Changing a nanobody against LptC

The target is the LPS export ABC transporter periplasmic protein LptC from Terasakiispira papahanaumokuakeensis: MNFWKKRKFRKGMALTGLVILGLALYEAQETRHTAPELPLPQVAGEPDYYLEGATLKHYTTLGQLQQTVTTPKLAHYPEQDLTTLLTPKVFGQNAAGQQWDARANSGTLRQSDTQLQLNQDIVLTLKAPDNRPPLTLTTTTLSVDLPHAQAQTEDPIQITQGEDITRALGLNVDLQQGILILPNQVEGHYESIRSPNS

The starting binder is a 113-residue nanobody: EVQLVESGGGVVQPGGSLRLSCVASRIIFRISVMAWYRQTPGNQRDWLATINSLGVANYADSVKGRFTVSRDNAKNTVYLQMNSLRPEDTALYYCRDLNYNYWGQGTLVTVSS

The two are predicted to dock like this:
């Protein structure tokens, strides 16, 4: 049985109104690839399509762009309600208009492309609008609810800003307000230390 | 547990200035988002200003141009500089940590002619 069809990508329509439609609107860009070995995450079953050079944009019901997800390669698995992403990058703005971005080695989208899971070598950056150093967070997994701009992990995290380093177990992030919560602050392991030159 | 302690309130003439301080303990202050609110008797607390972890400030229209929020991460302190004070600025002033939703006890500012 041949389940591999290259077909014109219908724009995924979210089943839950205009916010969800804004999440799933954009066709992938077709690009020619000769790059060999960026492996997608392994998933049981066969994909019904895959795309190279994909861009996914999420919009509000008022037509305002909230996030952009780019990936050099994705594969869609309809039986699992799953899209796999190779080296995804996510771009957005908080409510104050400050830019943020995230990247990882791999990711998945579920629930009609609303729930993004990032895996391995995650870097989230909150950019400052002037010469102040950015706030950079690193971790090993990050779950992102794209419509609500909420992210979380239970893994160890590291936050850096200039020479300041904070380590903790777990994190919740409101990307719209730029609010970071360390859920184990009173019980967890975190510290604020300057990076010494000794 | 988190503790926020405001200070710097007092009595001042109209047109005068005050600087409020809020010292935070038992939080990682450099990633905090801090805010100032005020409350008059019988009313809800009104938002005045917010300063995020990157040092970017936002203000309510009622205080924009007169009030300035700033932070000193080395001292775990957020400040509210209040200039050109008016009798309607008389209130109990609170700082708030938006990351964990803690409030201070407040400091009283009285602007009297």
């Amino acid at each position: 049985m041949n389940f591999w069809k290259k077909r014109k990508f219908r724009k995924g329509m979210a089943l839950t109104g205009l916010v969800i439609l804004g999440l799933a609107l954009y066709e992938a860009q077709e690009t020619r690839h000769t790059a060999p070995e960026l492996p997608l995450p392994q998933v049981a079953g066969e994909p019904d399509y895959y795309l190279e050079g994909a861009t996914l944009k999420h919009y509000t019901t008022l037509g305002q762009l909230q996030q952009t997800v780019t990936t050099p390669k994705l594969a869609h698995y309809p039986e699992q309600d799953l899209t796999t992403l190779l080296t995804p990058k996510v771009f957005g703005q908080n409510a104050a208009g400050q830019q943020w971005d995230a990247r990882a080695n791999s990711g998945t989208l579920r629930q009609s492309d609303t729930q993004l899971q990032l895996n391995q070598d995650i870097v989230l950056t909150l950019k400052a609008p002037d010469n102040r150093p950015p706030l950079t967070l690193t971790t090993t997994t990050l779950s992102v609810d794209l419509p609500h701009a909420q992210a979380q992990t239970e893994d160890p995290i590291q936050i850096t800003q200039g020479e300041d380093i904070t380590r903790a177990l777990g994190l919740n992030v409101d990307l719209q307000q730029g609010i970071l919560i360390l859920p184990n602050q009173v019980e967890g392991h975190y510290e604020s230390i300057r990076s010494p030159n000794s | 547990e988190v503790q926020l302690v405001e200070s710097g309130g007092g009595v001042v003439q109209p047109g005068g200035s005050l600087r409020l301080s809020c010292v935070a303990s038992r939080i990682i202050f450099r990633i905090s988002v801090m805010a100032w609110y005020r409350q008059t008797p019988g009313n809800q607390r009104d938002w005045l200003a917010t300063i995020n972890s990157l040092g970017v400030a936002n203000y309510a229209d009622s205080v924009k141009g007169r009030f300035t929020v700033s932070r000193d991460n080395a001292k775990n302190t957020v400040y509210l500089q209040m200039n050109s004070l008016r009798p309607e600025d008389t209130a109990l002033y609170y700082c708030r940590d938006l990351n964990y939703n803690y409030w201070g006890q407040g400091t009283l500012v009285t602007v009297s002619s």

The site consists mostly of target strands and their adjoining loops. The binder's CDR1 meets Ile159, Asp164 and Thr166, CDR2 meets Gln98 and the stretch from Leu126 to Arg132, and CDR3 lies along Ile179 to Gln185. Numbering runs sequentially along each chain, without an antibody scheme.

Every structure and outcome here is a computer prediction, with nothing measured. Each design changes binder residues in the parent, meaning the best design so far, and is compared with it.

Design 1. Problem: With leucine 54 to glutamate, is binding tightened or loosened? Solution: Loosened, by the look of the prediction. In CDR2, Leu54 rests against target Leu126 and Ala128, and its backbone hydrogen-bonds to Arg132. With glutamate, no reliable complex emerges. A charge probably suits this nonpolar patch poorly. The parent stays.

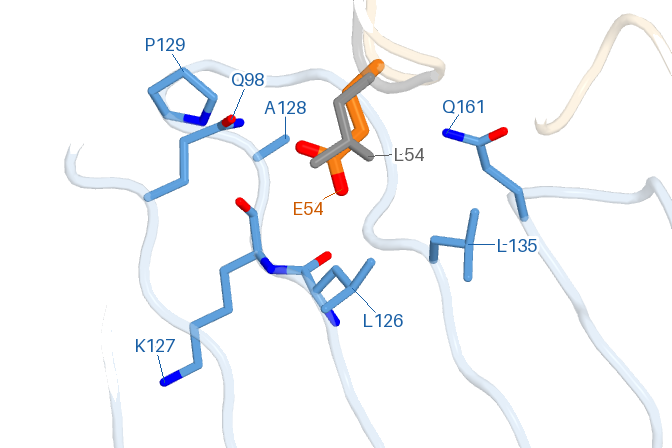
Leucine 54 (gray) to glutamate (orange), overlaid on the parent's pose, with target residues including Leu126 and Ala128 in blue. Only one of the repeated predictions is pictured each time, with dashes for its possible hydrogen bonds; the text counts only contacts that most of the models share.

Design 2. Problem: If the parent acquires isoleucine 31 to leucine, serine 32 to arginine and glycine 55 to serine, which way does binding move? Solution: Upward, the model suggests. In CDR1, position 31 keeps target Ile159 and trades Leu182 for Thr166, while neither residue at 32 makes a lasting contact. In CDR2, Ser55 keeps the backbone hydrogen bond to Arg132 and also leans against it. Binder Tyr100 loses its contacts with target Gln185. No single change can take the credit, and all three carry forward.

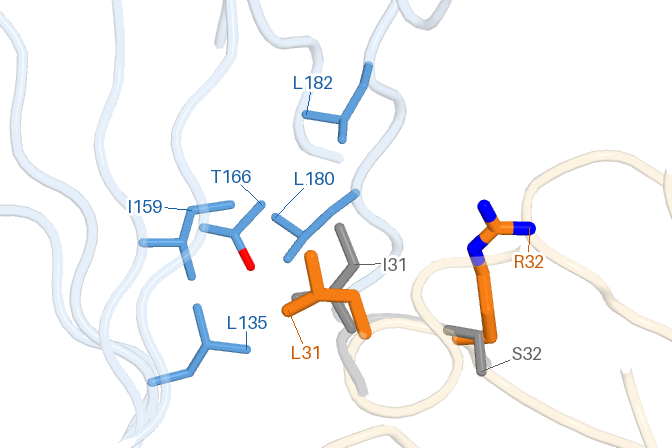
Isoleucine 31 to leucine and serine 32 to arginine, with target Ile159, Thr166 and Leu182.

Design 3. Problem: Would leucine 31 to glutamine strengthen the grip? Solution: No, the predicted grip is far weaker. Leu31 sits against target Ile159 and Thr166, whereas the glutamine design finds no dependable placement. A polar amide is probably a poor substitute for branched hydrocarbon beside Ile159. Leucine stays.

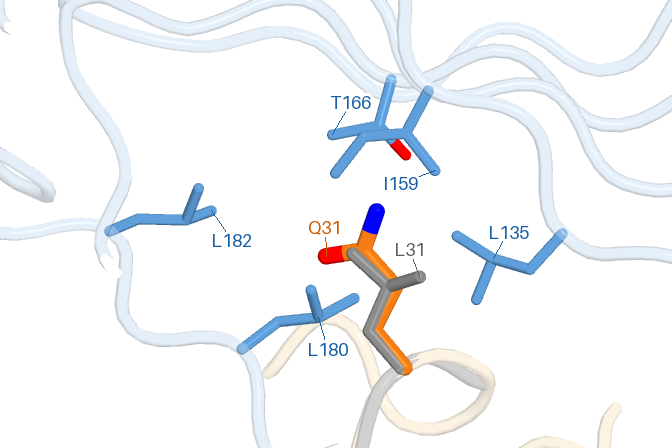
Leucine 31 to glutamine on the parent's pose, with target Ile159 and Thr166.

Design 4. Problem: With arginine 30 to lysine, asparagine 52 to glutamine and leucine 54 to arginine, is binding tightened or loosened? Solution: Greatly loosened, as modelled. In the parent, Arg30 of CDR1 touches target Asp164 and hydrogen-bonds to Thr166, Asn52 of CDR2 hydrogen-bonds to Gln98, and Leu54 lies against Leu126, Ala128 and Pro134. With all three replaced, the model cannot settle on a complex. Charge at 54 is again a suspect, but the blame cannot be divided. The parent stays.

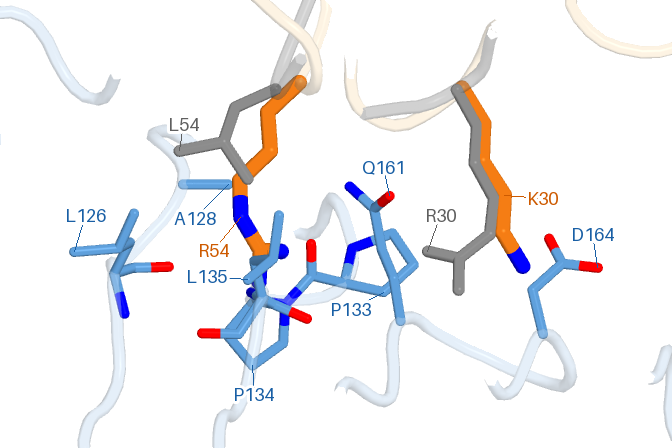
Leucine 54 to arginine and arginine 30 to lysine on the parent's pose, with target Leu126, Ala128 and Asp164.

Design 5. Problem: Given leucine 31 to methionine, which way would binding move? Solution: Sharply downward, in the prediction. No trustworthy arrangement replaces leucine's fit against target Ile159 and Thr166. Methionine is nonpolar too, so shape seems to matter: like glutamine, it is longer and more flexible than leucine. Leucine stays.

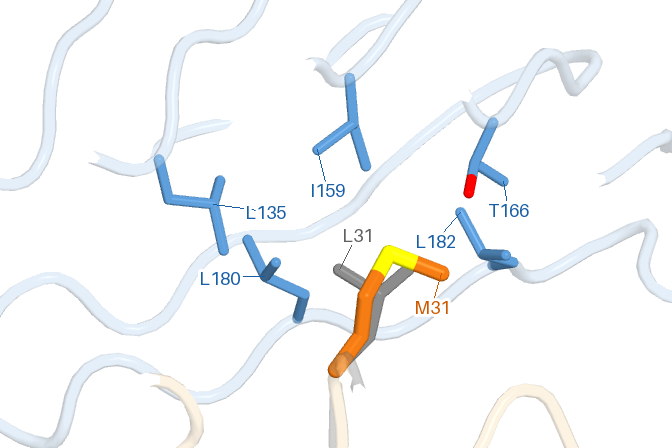
Leucine 31 to methionine on the parent's pose, with target Ile159 and Thr166.

Design 6. Problem: Would asparagine 58 to glutamine strengthen the grip? Solution: Yes, it strengthens predicted binding. Asn58 in CDR2 has no consistent partner, but Gln58 reaches target Ala96. One extra methylene plausibly lets the same amide chemistry span the gap. This design becomes the parent.

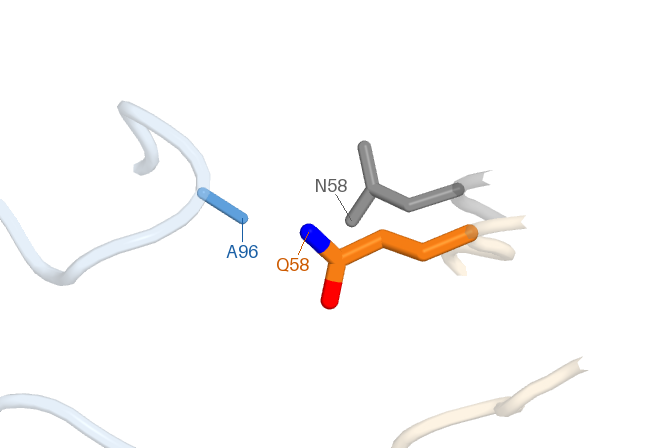
Asparagine 58 to glutamine, with target Ala96.

Design 7. Problem: With arginine 30 to threonine, is binding tightened or loosened? Solution: Loosened, according to the model. Arg30 lies against target Asp164 and hydrogen-bonds to Thr166, while Thr30 only grazes Gln161, Asp164 and Arg194. Threonine seems too short to cover this surface. The change is dropped.

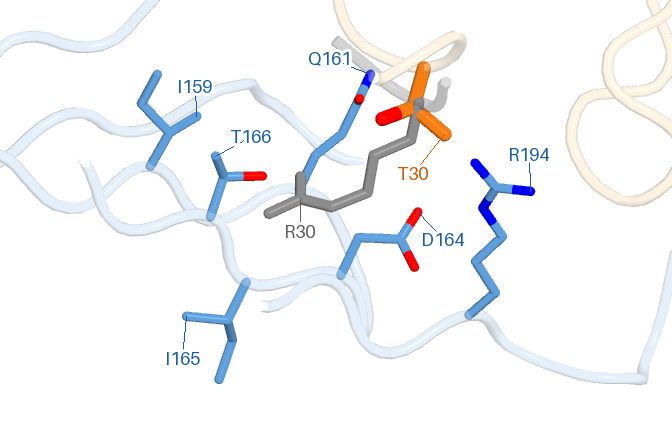
Arginine 30 to threonine, with target Gln161, Asp164, Thr166 and Arg194.

Design 8. Problem: If the parent acquires isoleucine 27 to alanine, leucine 54 to lysine and serine 55 to aspartate, which way does binding move? Solution: Steeply downward, the computation suggests. In the parent, Ile27 of CDR1 touches target Glu187, Leu54 covers Leu126, Ala128 and Pro134, and the backbones of 54 and 55 bond to Arg132. The new design has no convincing bound position. Two new charges beside a nonpolar patch may be responsible, though no change is isolated. All three are dropped.

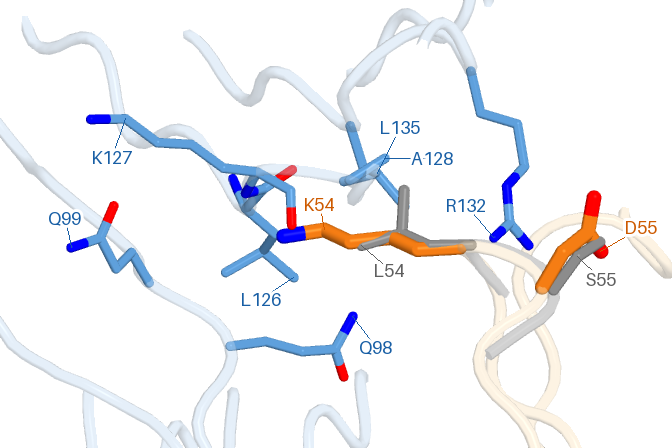
Leucine 54 to lysine and serine 55 to aspartate on the parent's pose, with target Leu126, Ala128 and Arg132.

Design 9. Problem: Would arginine 30 to serine strengthen the grip? Solution: No, it is expected to weaken the grip severely. Arginine engages target Asp164 and Thr166, but with serine the binder's placement becomes uncertain. Serine is smaller than threonine and fares worse, suggesting that this position needs bulk. The parent stays.

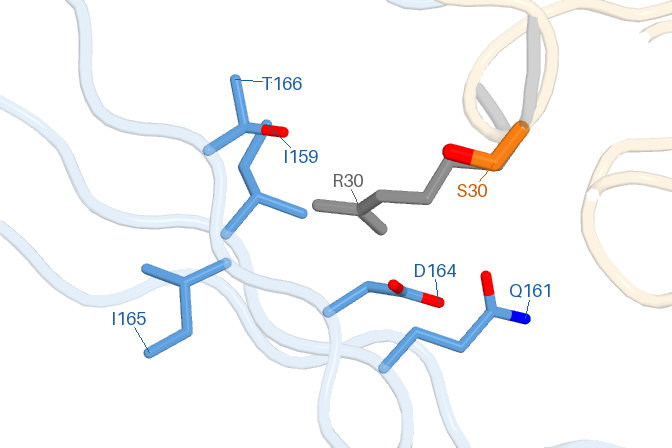
Arginine 30 to serine on the parent's pose, with target Asp164 and Thr166.

Design 10. Problem: With leucine 98 to isoleucine, is binding tightened or loosened? Solution: Seemingly neither, in the model. The binder's Leu98 in CDR3 brushes target Ile179, and isoleucine meets it more fully. The two have the same size and nonpolar character, and the closer contact brings no clear gain. The parent keeps leucine.

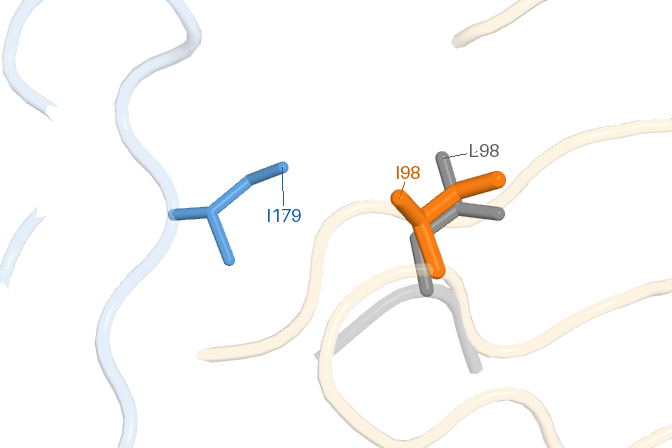
Leucine 98 to isoleucine, with target Ile179.

Design 11. Problem: Given asparagine 52 to glycine, which way would binding move? Solution: Far downward, as computed. The hydrogen bond to target Gln98 disappears, and Gly52 finds no steady partner. Neighboring binder Ser53 also loses its backbone bond to target Gln161, so asparagine may help hold the loop in place. Asparagine stays.

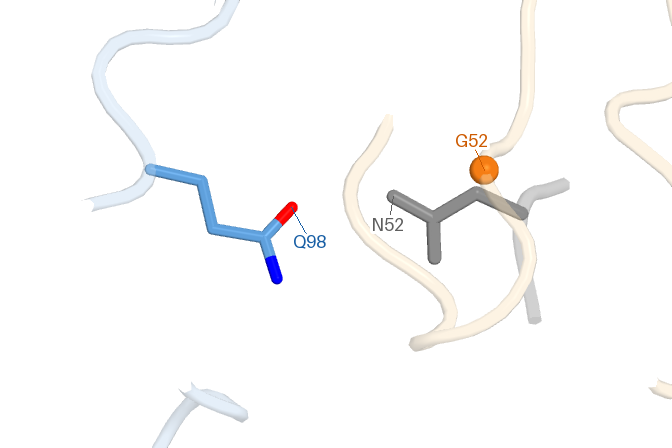
Asparagine 52 to glycine, with target Gln98.

Design 12. Problem: Would asparagine 52 to glutamate strengthen the grip? Solution: No, predicted binding is much weaker, and no credible complex forms. Glutamate is longer and charged, and its carboxylate cannot donate a hydrogen bond. Any of these differences could spoil the pairing with target Gln98. The change is dropped.

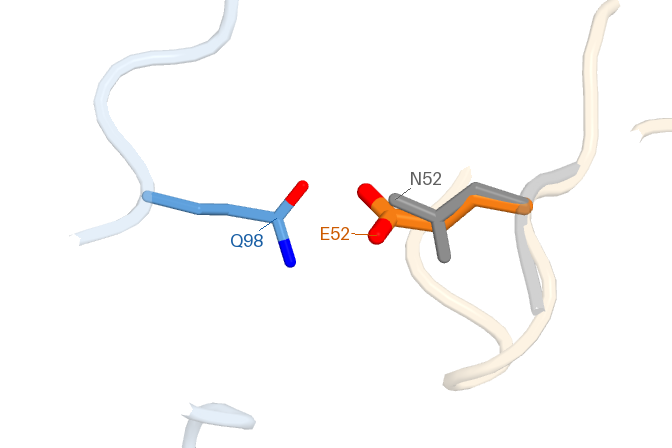
Asparagine 52 to glutamate on the parent's pose, with target Gln98.

Design 13. Problem: With isoleucine 28 to alanine, is binding tightened or loosened? Solution: Loosened, by the look of the model. Ile28 in CDR1 only skims target Thr166, Leu182 and Glu187, and alanine holds no regular contact. Even light coverage by a larger side chain apparently counts. Isoleucine stays.

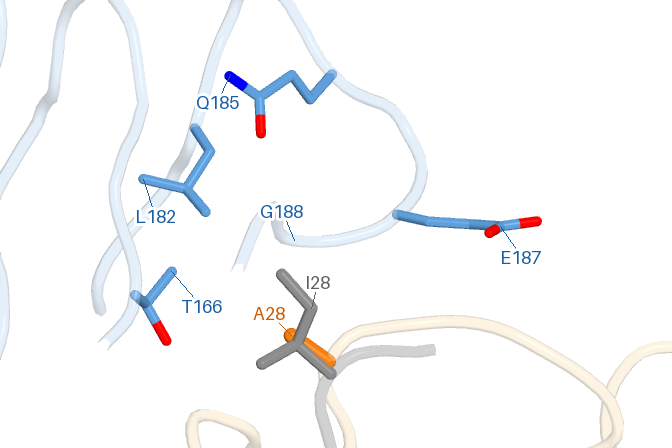
Isoleucine 28 to alanine, with target Thr166, Leu182 and Glu187.

Design 14. Problem: If the parent acquires asparagine 52 to histidine, which way does binding move? Solution: Strongly downward, the prediction says, with no well-defined complex. Histidine can form hydrogen bonds, but its ring may not reproduce asparagine's link to target Gln98. Together with glycine and glutamate, this points to a need for a small, neutral amide. The parent stays.

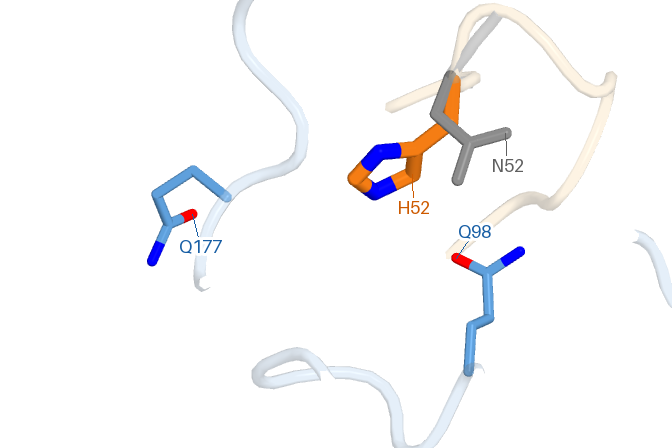
Asparagine 52 to histidine on the parent's pose, with target Gln98 and Gln177.

Design 15. Problem: Would isoleucine 28 to valine strengthen the grip? Solution: No, it weakens the modelled grip. Val28 rests against target Thr166 and Tyr190, where isoleucine only skims Thr166, Leu182 and Glu187. These contacts do not explain the loss, although both smaller residues tried here fall short. Isoleucine stays.

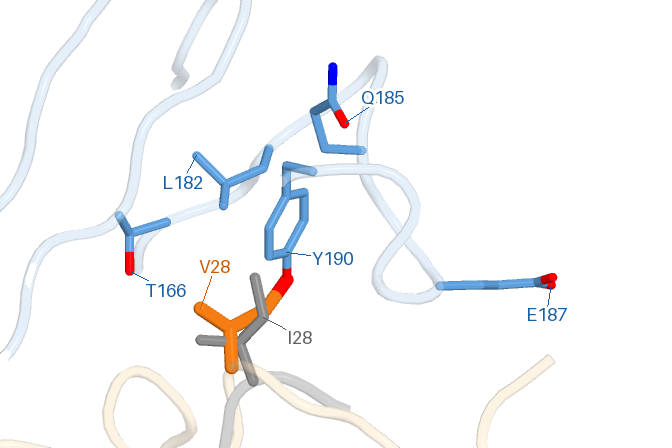
Isoleucine 28 to valine, with target Thr166, Leu182, Glu187 and Tyr190.

Design 16. Problem: With tyrosine 100 to tryptophan, is binding tightened or loosened? Solution: Much loosened, in the prediction. Tyr100 in CDR3 lies against target Ile181 and hydrogen-bonds to the backbone of Leu182. Tryptophan yields no reliable placement, perhaps because its larger ring system cannot satisfy both contacts. Tyrosine stays.

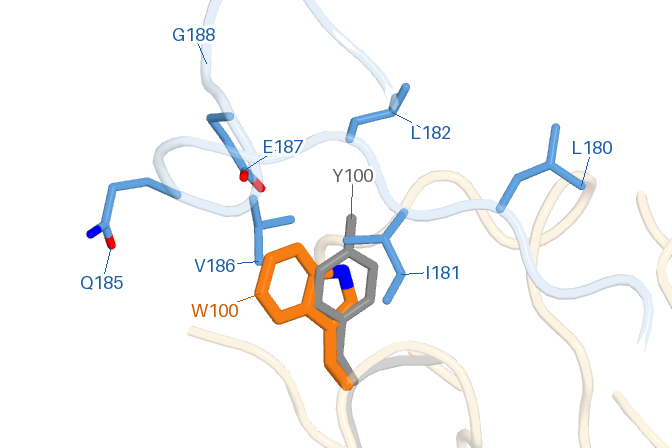
Tyrosine 100 to tryptophan on the parent's pose, with target Ile181 and Leu182.

Design 17. Problem: Given serine 53 to threonine, which way would binding move? Solution: Upward, by the model's estimate. Both residues make the same backbone hydrogen bond from CDR2 to target Gln161, so the contacts leave the gain unexplained. The added methyl may steady the loop or fill space near target Leu135. Threonine carries forward.

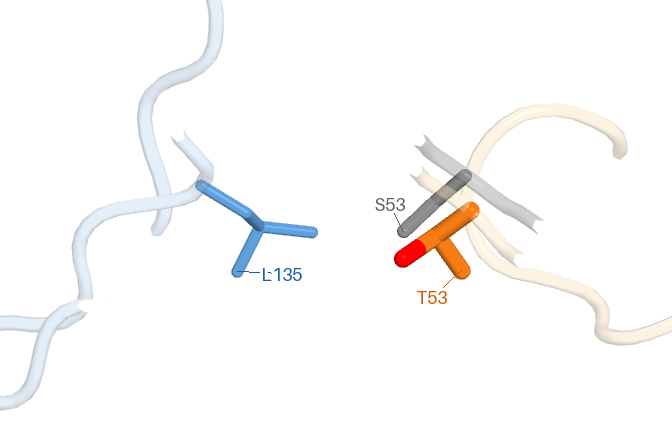
Serine 53 to threonine, with target Leu135.

Design 18. Problem: Would arginine 30 to phenylalanine strengthen the grip? Solution: Yes, computed binding strengthens. Phe30 gives up arginine's hydrogen bond but spreads across target Ile159, Gln161, Asp164, Ile165 and Thr166. Binder Ile28 now settles against Thr166, which Leu31 leaves, and Leu54 gains target Gln98 and Lys127. Given the losses with threonine and serine, broad coverage seems to matter more here than charge. The change is kept.

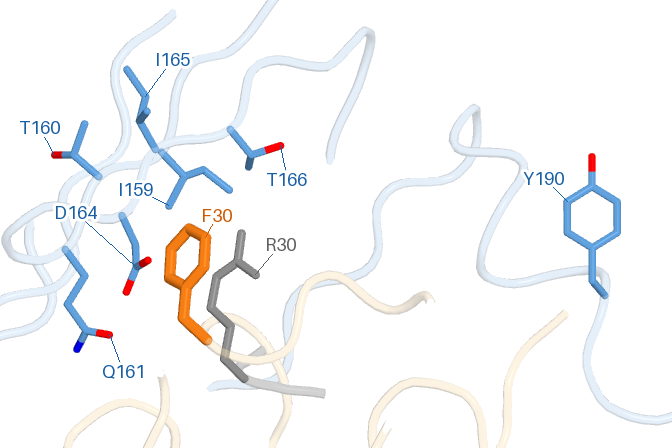
Arginine 30 to phenylalanine, with target Ile159, Gln161, Asp164, Ile165 and Thr166.

Design 18 is the best overall, with a confidently modelled interface and far better predicted binding than the start. It carries Phe30, Leu31, Arg32, Thr53, Ser55 and Gln58: EVQLVESGGGVVQPGGSLRLSCVASRIIFFLRVMAWYRQTPGNQRDWLATINTLSVAQYADSVKGRFTVSRDNAKNTVYLQMNSLRPEDTALYYCRDLNYNYWGQGTLVTVSS

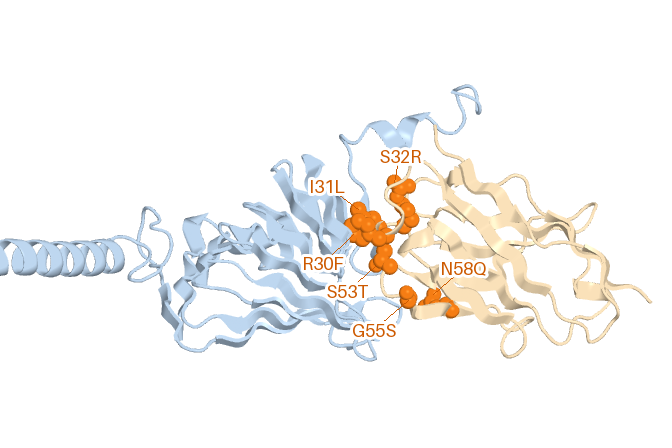
The final complex, with the target pale blue, the binder pale orange and side chains that differ from the start as orange spheres.

Against this target, the predictions favor nonpolar coverage from CDR1: a broad aromatic ring at 30 over the target's Ile159 to Thr166 surface, a branched aliphatic residue at 31 against Ile159, and isoleucine at 28 by Thr166. In CDR2 they favor asparagine at 52 for target Gln98, threonine at 53 by Leu135, and leucine at 54 against Leu126 and Ala128, with backbone bonds to Gln161 and Arg132 preserved. Glutamine at 58 is also preferred, though its contact with Ala96 is not evident in the final model. In CDR3, tyrosine at 100 suits target Ile181 and Leu182, beside the untested Asn99, which meets Ile179 and Leu180.

The predictions disfavor small residues at 28 or 30, long flexible ones at 31, every replacement tried at 52, and tryptophan at 100. They also argue against charge at 54, though only glutamate is tested there alone.